User: The target is a protein containing a GreA/GreB transcription elongation factor C-terminal domain, from an unclassified Bacteriovorax.

Target sequence: MDKSLIIDKIVQGIDTEVTMAGDEATKGALLSEKDMYEEISLDDKSGKVQIGSVVRLNYNGKINTYFLAPSGMGNIMKVGNEAVVVISVFSTLGDAILQSEKGDEVVIDMRGQERKYLVEEII

Starting nanobody: EVQLVESGGGLVQPGGSLRLSCAASDYFVSTNPMGWYRQAPGKGREFVAAITSLDITRYADSVKGRFTISRDNSKNTVYLQMNSLRAEDTAVYYCAARGLLSDEPDYWGQGTQVTVSS

Folding the sequences together gives this model.
């Protein structure tokens, strides 16, 4: 998984939105968002989930791939032949997996229903 | 069900300060993210600040350096300290609980009015 490609695709999308922005406030907000993505470090060796990590989570036997981002709406991005869900660190799942390690079980409670995710891989 | 109750709004002079509180029930601020949003008359809701369970914070550019988000896990409460208030900060302020995958909130409080006027 090439993490720089994920960031490049997101930044390209923001650049397109900047060219279409109708006012300076919207343009400023988009450029501020772009800066957050360009500041992501790709050389983290901690073994813990950070902003910029690609994480494979196992939920009920199904493995999905997530990119932990400073912002996001849960959009799915195709990277090569793989689907990657872009999740915000400020989302419930993003918050819950931050700083977790491979092999950790992450438990969240969504509207009274427990969900258990196993951290299978951190890239 | 998740309930979020804002308080601490009011009328304040430019340059003044207010502290907003958001008391949560059926939603633990110790393990879940929280956000503040605001809506001025005739405008859409705009993001103000967010905090994660590990105290990672984010602020809108318009409030950086003036507003501080914080939480008190023992009271299950999130705060917004607003300093150096300006007329353009006049709005209804909402706290919000985030969704599973996105920045978009699932639950909103009723809102508290902040008016900055001489």
């Amino acid at each position: 998984m090439d993490k720089s490609l994920i960031i490049d695709k997101i930044v390209q999308g923001i650049d397109t939105e900047v060219t279409m922005a109708g006012d300076e406030a919207t343009k400023g907000a988009l450029l501020s968002e772009k800066d957050m993505y360009e500041e992501i470090s790709l050389d983290d060796k901690s073994g813990k989930v950070q902003i910029g990590s690609v994480v494979r989570l196992n939920y009920n036997g199904k493995i999905n791939t997530y990119f932990l981002a400073p912002s996001g709406m849960g959009n799915i991005m195709k990277v090569g032949n793989e689907a990657v869900v872009v999740i915000s660190v400020f989302s419930t799942l993003g918050d819950a997996i931050l700083q977790s390690e491979k092999g950790d079980e992450v438990v969240i409670d969504m509207r009274g229903q427990e969900r258990k995710y196993l951290v299978e891989e951190i890239i | 069900e998740v309930q979020l109750v804002e308080s601490g709004g009011g009328l304040v002079q430019p340059g003044g300060s207010l502290r907003l509180s958001c008391a949560a029930s059926d939603y633990f601020v110790s393990t879940n993210p929280m956000g503040w949003y605001r809506q001025a008359p005739g405008k859409g809701r705009e993001f103000v600040a967010a905090i994660t369970s590990l105290d990672i914070t984010r602020y809108a550019d318009s409030v950086k350096g003036r507003f501080t988000i914080s939480r008190d896990n023992s009271k299950n409460t999130v705060y917004l300290q607003m300093n150096s208030l300006r007329a353009e900060d006049t709005a209804v302020y909402y706290c919000a609980a985030r969704g599973l995958l996105s920045d978009e909130p699932d639950y909103w409080g009723q809102g508290t009015q902040v008016t900055v006027s001489s």

Where do they meet?

Expert: The nanobody's CDR loops surround target residues S88 to D95, with CDR2 reaching toward M36, P70 and L98, and CDR3 toward G72, I87 and M110. Numbering is sequential along each chain, not an antibody scheme. All structures and binding effects here are computed, not measured.

User: What happens when the nanobody gets S53Q, R58Y and L100E?

Expert: It is expected to be a far weaker binder, with no reliable pose. Originally, S53 hydrogen-bonds to target D95, R58 to the backbone of target P70, and L100 rests against target L93 and M110. Disturbing any of these could be responsible.

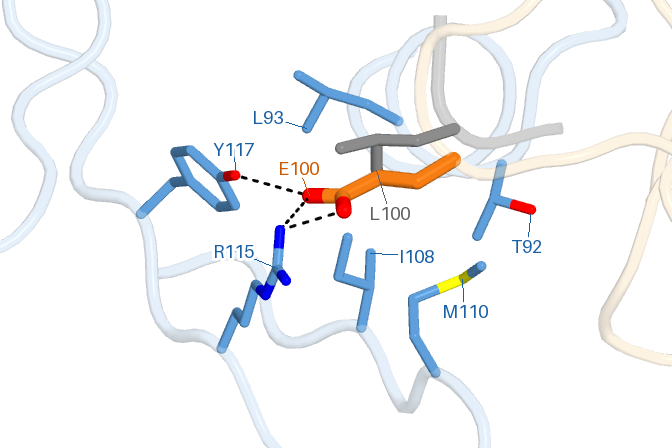
Binder L100E near target T92, L93 and M110, with the old side chain gray, the new one orange and the target blue. In every panel, a dashed line is a polar contact in that particular model; only those that persist from model to model count as bonds in the text.

User: What about L54F, I56V and L100G?

Expert: A weaker binder is expected. In CDR2, F54 keeps leucine's contacts, but the shorter V56 no longer reaches target L98. In CDR3, G100 keeps backbone bonds to target T92 and L93 but has no side chain to cover L93 and M110. Lost hydrophobic packing is a plausible cause.

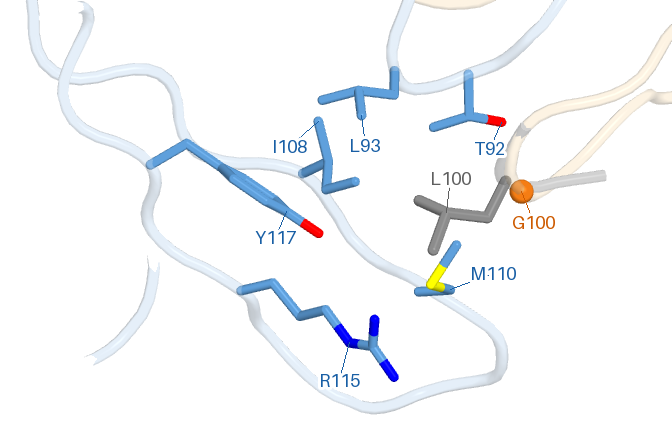
Binder L100G near target T92, L93 and M110.

User: And T57K with S102G?

Expert: This pair is expected to make a stronger binder and becomes the running best. Position 57 only grazes target F90 either way. G102 gives up serine's packing on target M73, while neighboring L101 gains a backbone bond to target S91. Glycine's flexibility may help CDR3 settle, though neither mutation is tested alone.

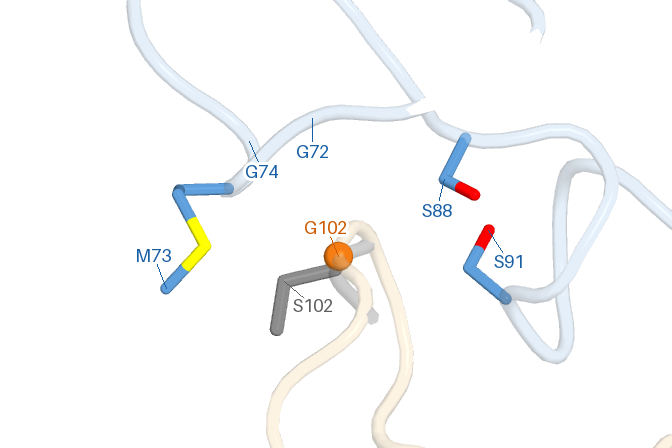
Binder S102G near target M73, S88 and S91.

User: Building on that, R98T, L101R and D103G?

Expert: That design is expected to be a weaker binder. T98 trades packing on target F90 for a bond to its backbone. R101 brings charge to a hydrophobic patch and loses target L93, while G103 drops aspartate's bonds to target G72 and S88.

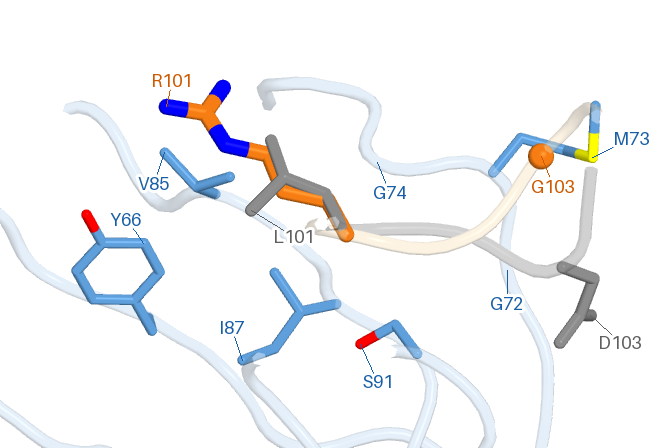
Binder L101R and D103G near target G72, I87 and S91.

User: How do R98F, G99V and L101G fare?

Expert: Expect a much weaker binder. F98 preserves arginine's contacts, but V99 loses glycine's bonds to target T92, and G101 gives up packing on target I87 and L93. Binder L100 also loses backbone bonds, suggesting that this stretch of CDR3 loosens.

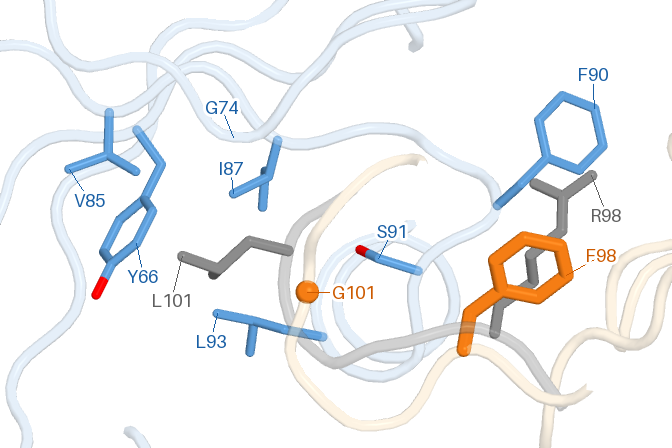
Binder L101G and R98F near target I87, F90 and L93.

User: What do L54Q and G102Y do?

Expert: They are expected to give a weaker binder. Q54 adds a bond to the backbone of target L98 but loses Q99, and Y102 lies against target M73 and G74. The new contacts may not repay the loss of leucine's packing or glycine's flexibility.

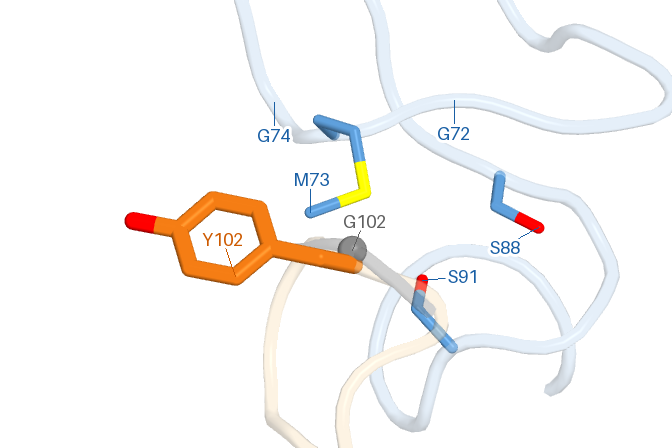
Binder G102Y near target M73 and G74.

User: Suppose we take A50W, S53T and R98L?

Expert: The expectation is a far weaker binder, without a dependable pose. Binder A50 and R98 both sit against target F90, where tryptophan may be too bulky. T53 could also disturb the bonding to target D95.

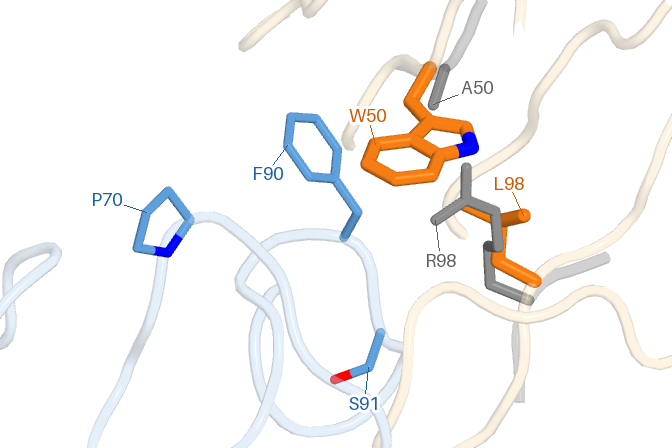
Binder R98L and A50W near target P70, F90 and S91.

User: How about I56L, L101F and P105A?

Expert: Together they are expected to yield a stronger binder, the new running best. L56 shifts from target L98 to V89 while keeping F90. F101 retains leucine's backbone bonds and packing on target I87 and L93, a patch that should suit an aromatic ring. Position 105 makes no lasting contact, and the credit cannot be divided.

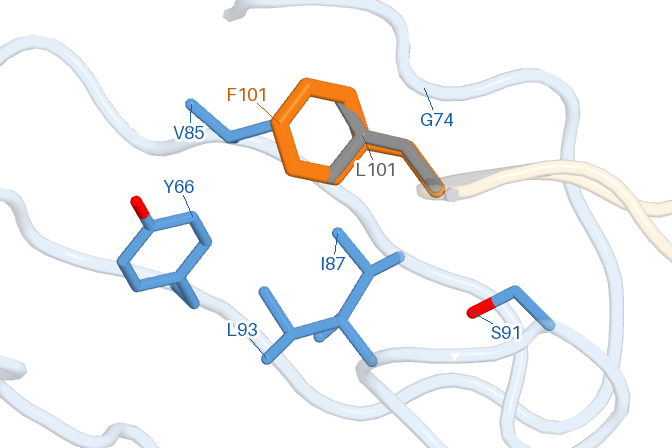
Binder L101F near target Y66, I87 and L93.

User: From there, T52S, L56F and R98Y?

Expert: A much weaker binder is the expected result. S52 loses threonine's packing on target D95, and Y98 stays against target F90 but loses arginine's bonds to F90 and T92. F56 reaches target I51, which apparently does not compensate.

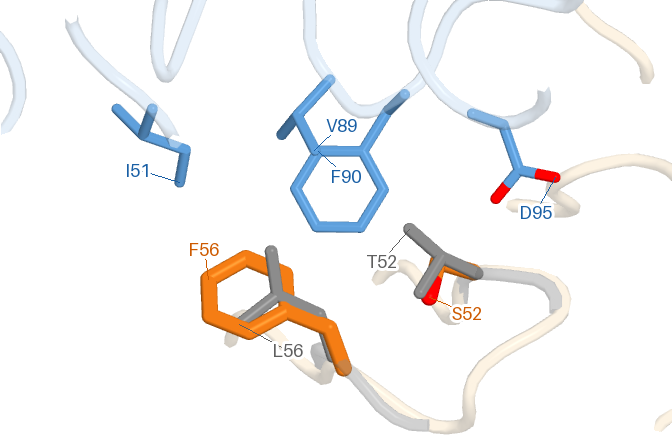
Binder L56F and T52S near target I51, F90 and D95.

User: What comes of D103G and E104V?

Expert: This design is expected to be a far weaker binder. G103 gives up bonds to target G72 and S88, V104 loses a faint contact with target M73, and binder F101 loses its backbone bond to target S91. Weaker anchoring of CDR3 may explain it.

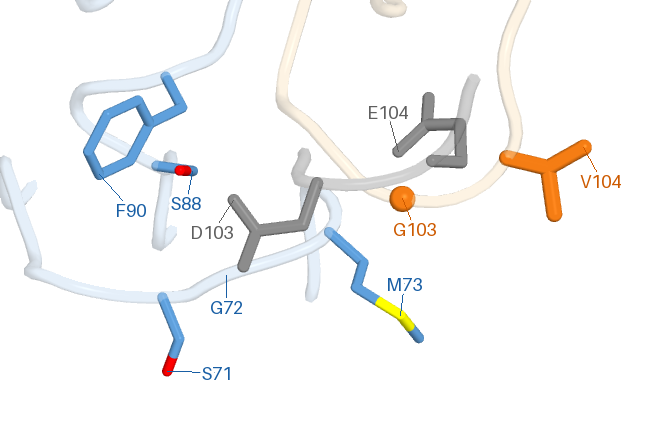
Binder D103G and E104V near target G72, M73 and S88.

User: And those two together with F28T and R98Y?

Expert: That combination is expected to be a stronger binder and takes over as the running best. The contacts do not explain why: G103 and Y98 shed the same hydrogen bonds as before, Y98 still lies against target F90, and CDR1 position 28 has no stable contact. Adding F28T and R98Y reverses the previous round's outcome, so context matters.

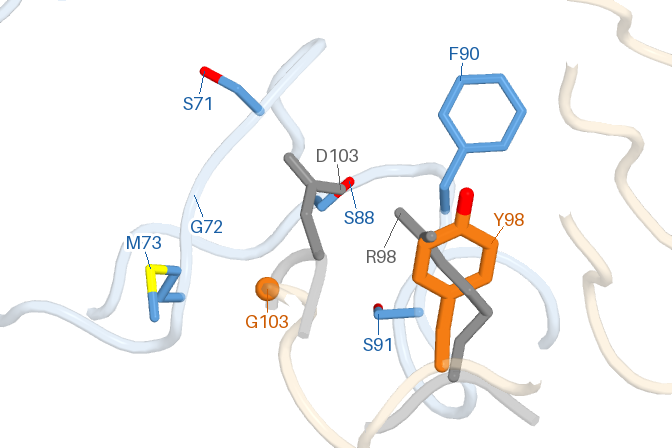
Binder D103G and R98Y near target G72, S88 and F90.

User: On that design, L54I, Y98R and L100N?

Expert: Expect a far weaker binder, with no trustworthy pose. The mutations alter binder residues lying against target L98, F90 and M110, respectively. Polar asparagine probably suits M110 less than leucine does, but its effect is not isolated.

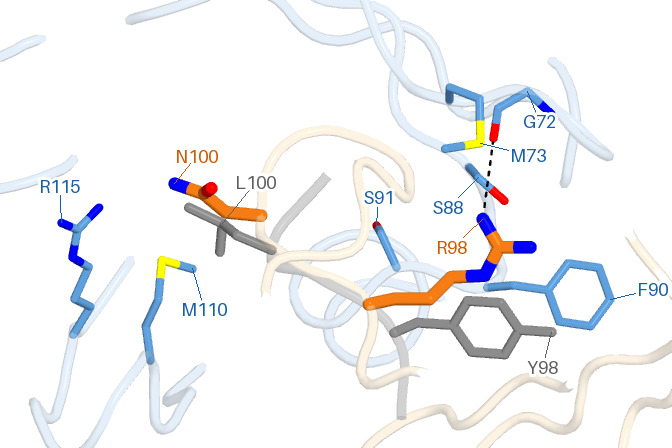
Binder L100N and Y98R near target F90, S91 and M110.

User: What about A50M, I51V and G103R?

Expert: These are also expected to make a much weaker binder, and the pose is uncertain. Binder I51 only brushes target F90. The larger M50 and R103 might crowd target F90 and the G72 loop, respectively.

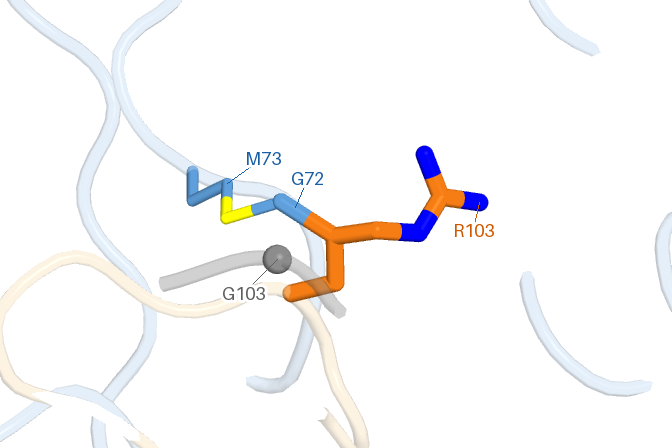
Binder G103R near target G72 and M73.

User: How do T52N, Y98F and G103A compare?

Expert: A far weaker binder is expected. N52 loses threonine's packing on target V89, yet F98 and A103 gain backbone bonds to target T92 and G72, and binder D106 forms a salt bridge with target R111. The contacts hardly account for so large a drop.

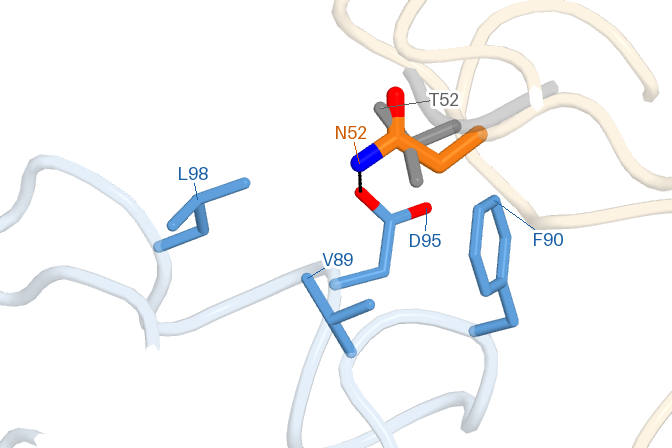
Binder T52N near target V89, F90 and D95.

User: And L56F, G99L and F101A?

Expert: The result is expected to be a much weaker binder. F56 moves from target V89 to L98, and L99 loses the backbone bond to target T92. A101 abandons phenylalanine's packing on target Y66, G74, I87 and L93 and its bond to S88, which probably unseats CDR3.

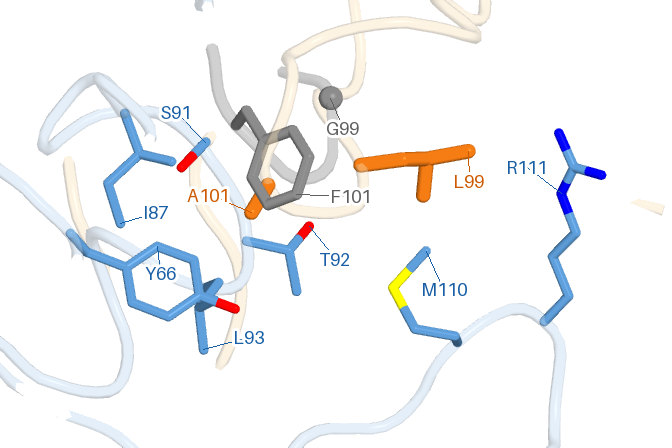
Binder F101A and G99L near target Y66, I87, T92 and L93.

User: What happens with L54M and R58F?

Expert: They are expected to give a far weaker binder, lacking a convincing pose. Binder L54 normally rests on target L98 and Q99. R58 lies against target M36 and F90 while bonding to the backbone of P70, a bond phenylalanine's ring cannot supply.

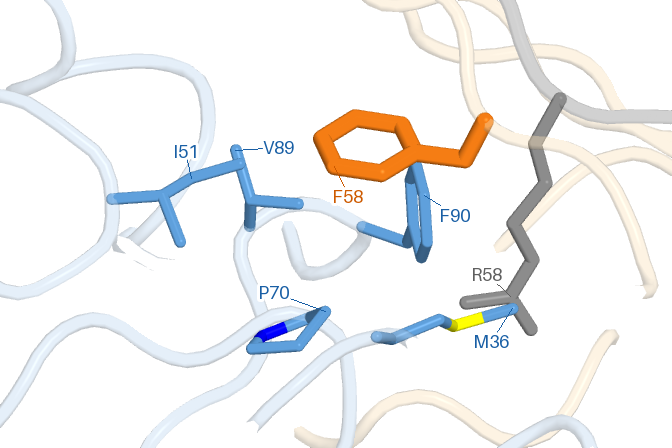
Binder R58F near target M36, P70 and F90.

User: How about N32G, T52S, F101L and G102D?

Expert: Expect a much weaker binder. In CDR1, G32 loses asparagine's bond to target T92. S52 loses target V89 and D95, and L101 loses target Y66, G74 and the S88 bond. D102 contacts target M73, a poor partner for a charge.

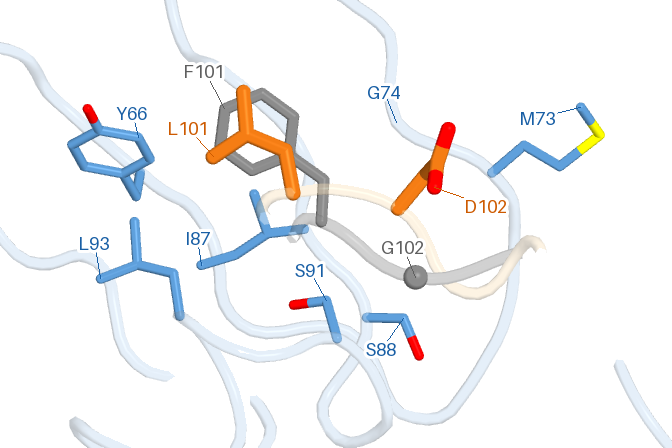
Binder F101L and G102D near target Y66, M73 and I87.

User: And N32Q, G99A and F101V?

Expert: This design is expected to be a far weaker binder. Q32 bonds to the backbone of target D109 instead of to T92, while A99 keeps its T92 bond. V101 no longer reaches target Y66 or L93, so reduced hydrophobic coverage may contribute.

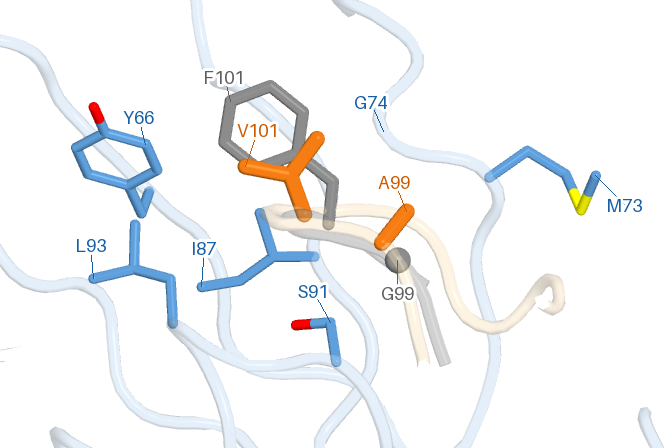
Binder F101V and G99A near target Y66, I87 and L93.

User: Which design comes out best overall?

Expert: The one carrying F28T, I56L, T57K, R98Y, L101F, S102G, D103G, E104V and P105A. It is expected to be a far stronger binder than the start, and its interface is modelled with confidence.

Final sequence: EVQLVESGGGLVQPGGSLRLSCAASDYTVSTNPMGWYRQAPGKGREFVAAITSLDLKRYADSVKGRFTISRDNSKNTVYLQMNSLRAEDTAVYYCAAYGLFGGVADYWGQGTQVTVSS

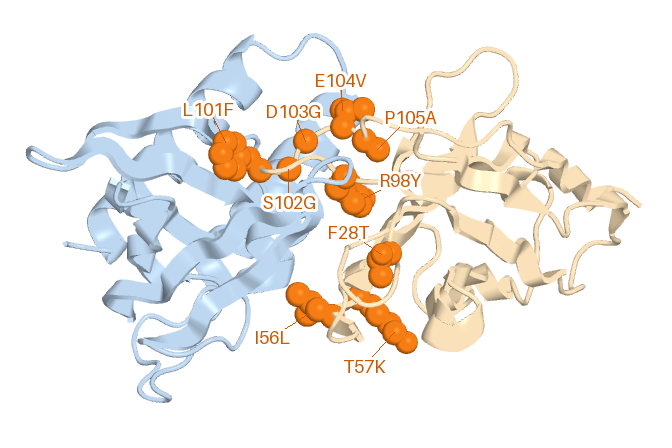
The final complex, with the target pale blue, the binder pale orange and side chains that differ from the start as orange spheres.

User: What does this target want from a binder?

Expert: The predictions favor surrounding target F90 with binder P33, a small A50, T52, R58 and Y98. They also favor polar N32 and S53 bonding to target T92 and D95, and leucines at 54 and 56 covering target L98 and V89. In CDR3, they favor backbone bonds from binder positions 99 to 101 to target T92, L93, S91 and S88, with glycine at 99, leucine at 100 against target M110, and phenylalanine at 101 across target Y66, I87 and L93. Glycine is favored at 102, and at 103 only in the right company.

They disfavor bulk at binder positions 50, 99 and 102, aromatics at 56 or 58, serine or asparagine at 52, and small or polar side chains at 100 and 101. Because the mutations always come in groups, each of these preferences is an inference.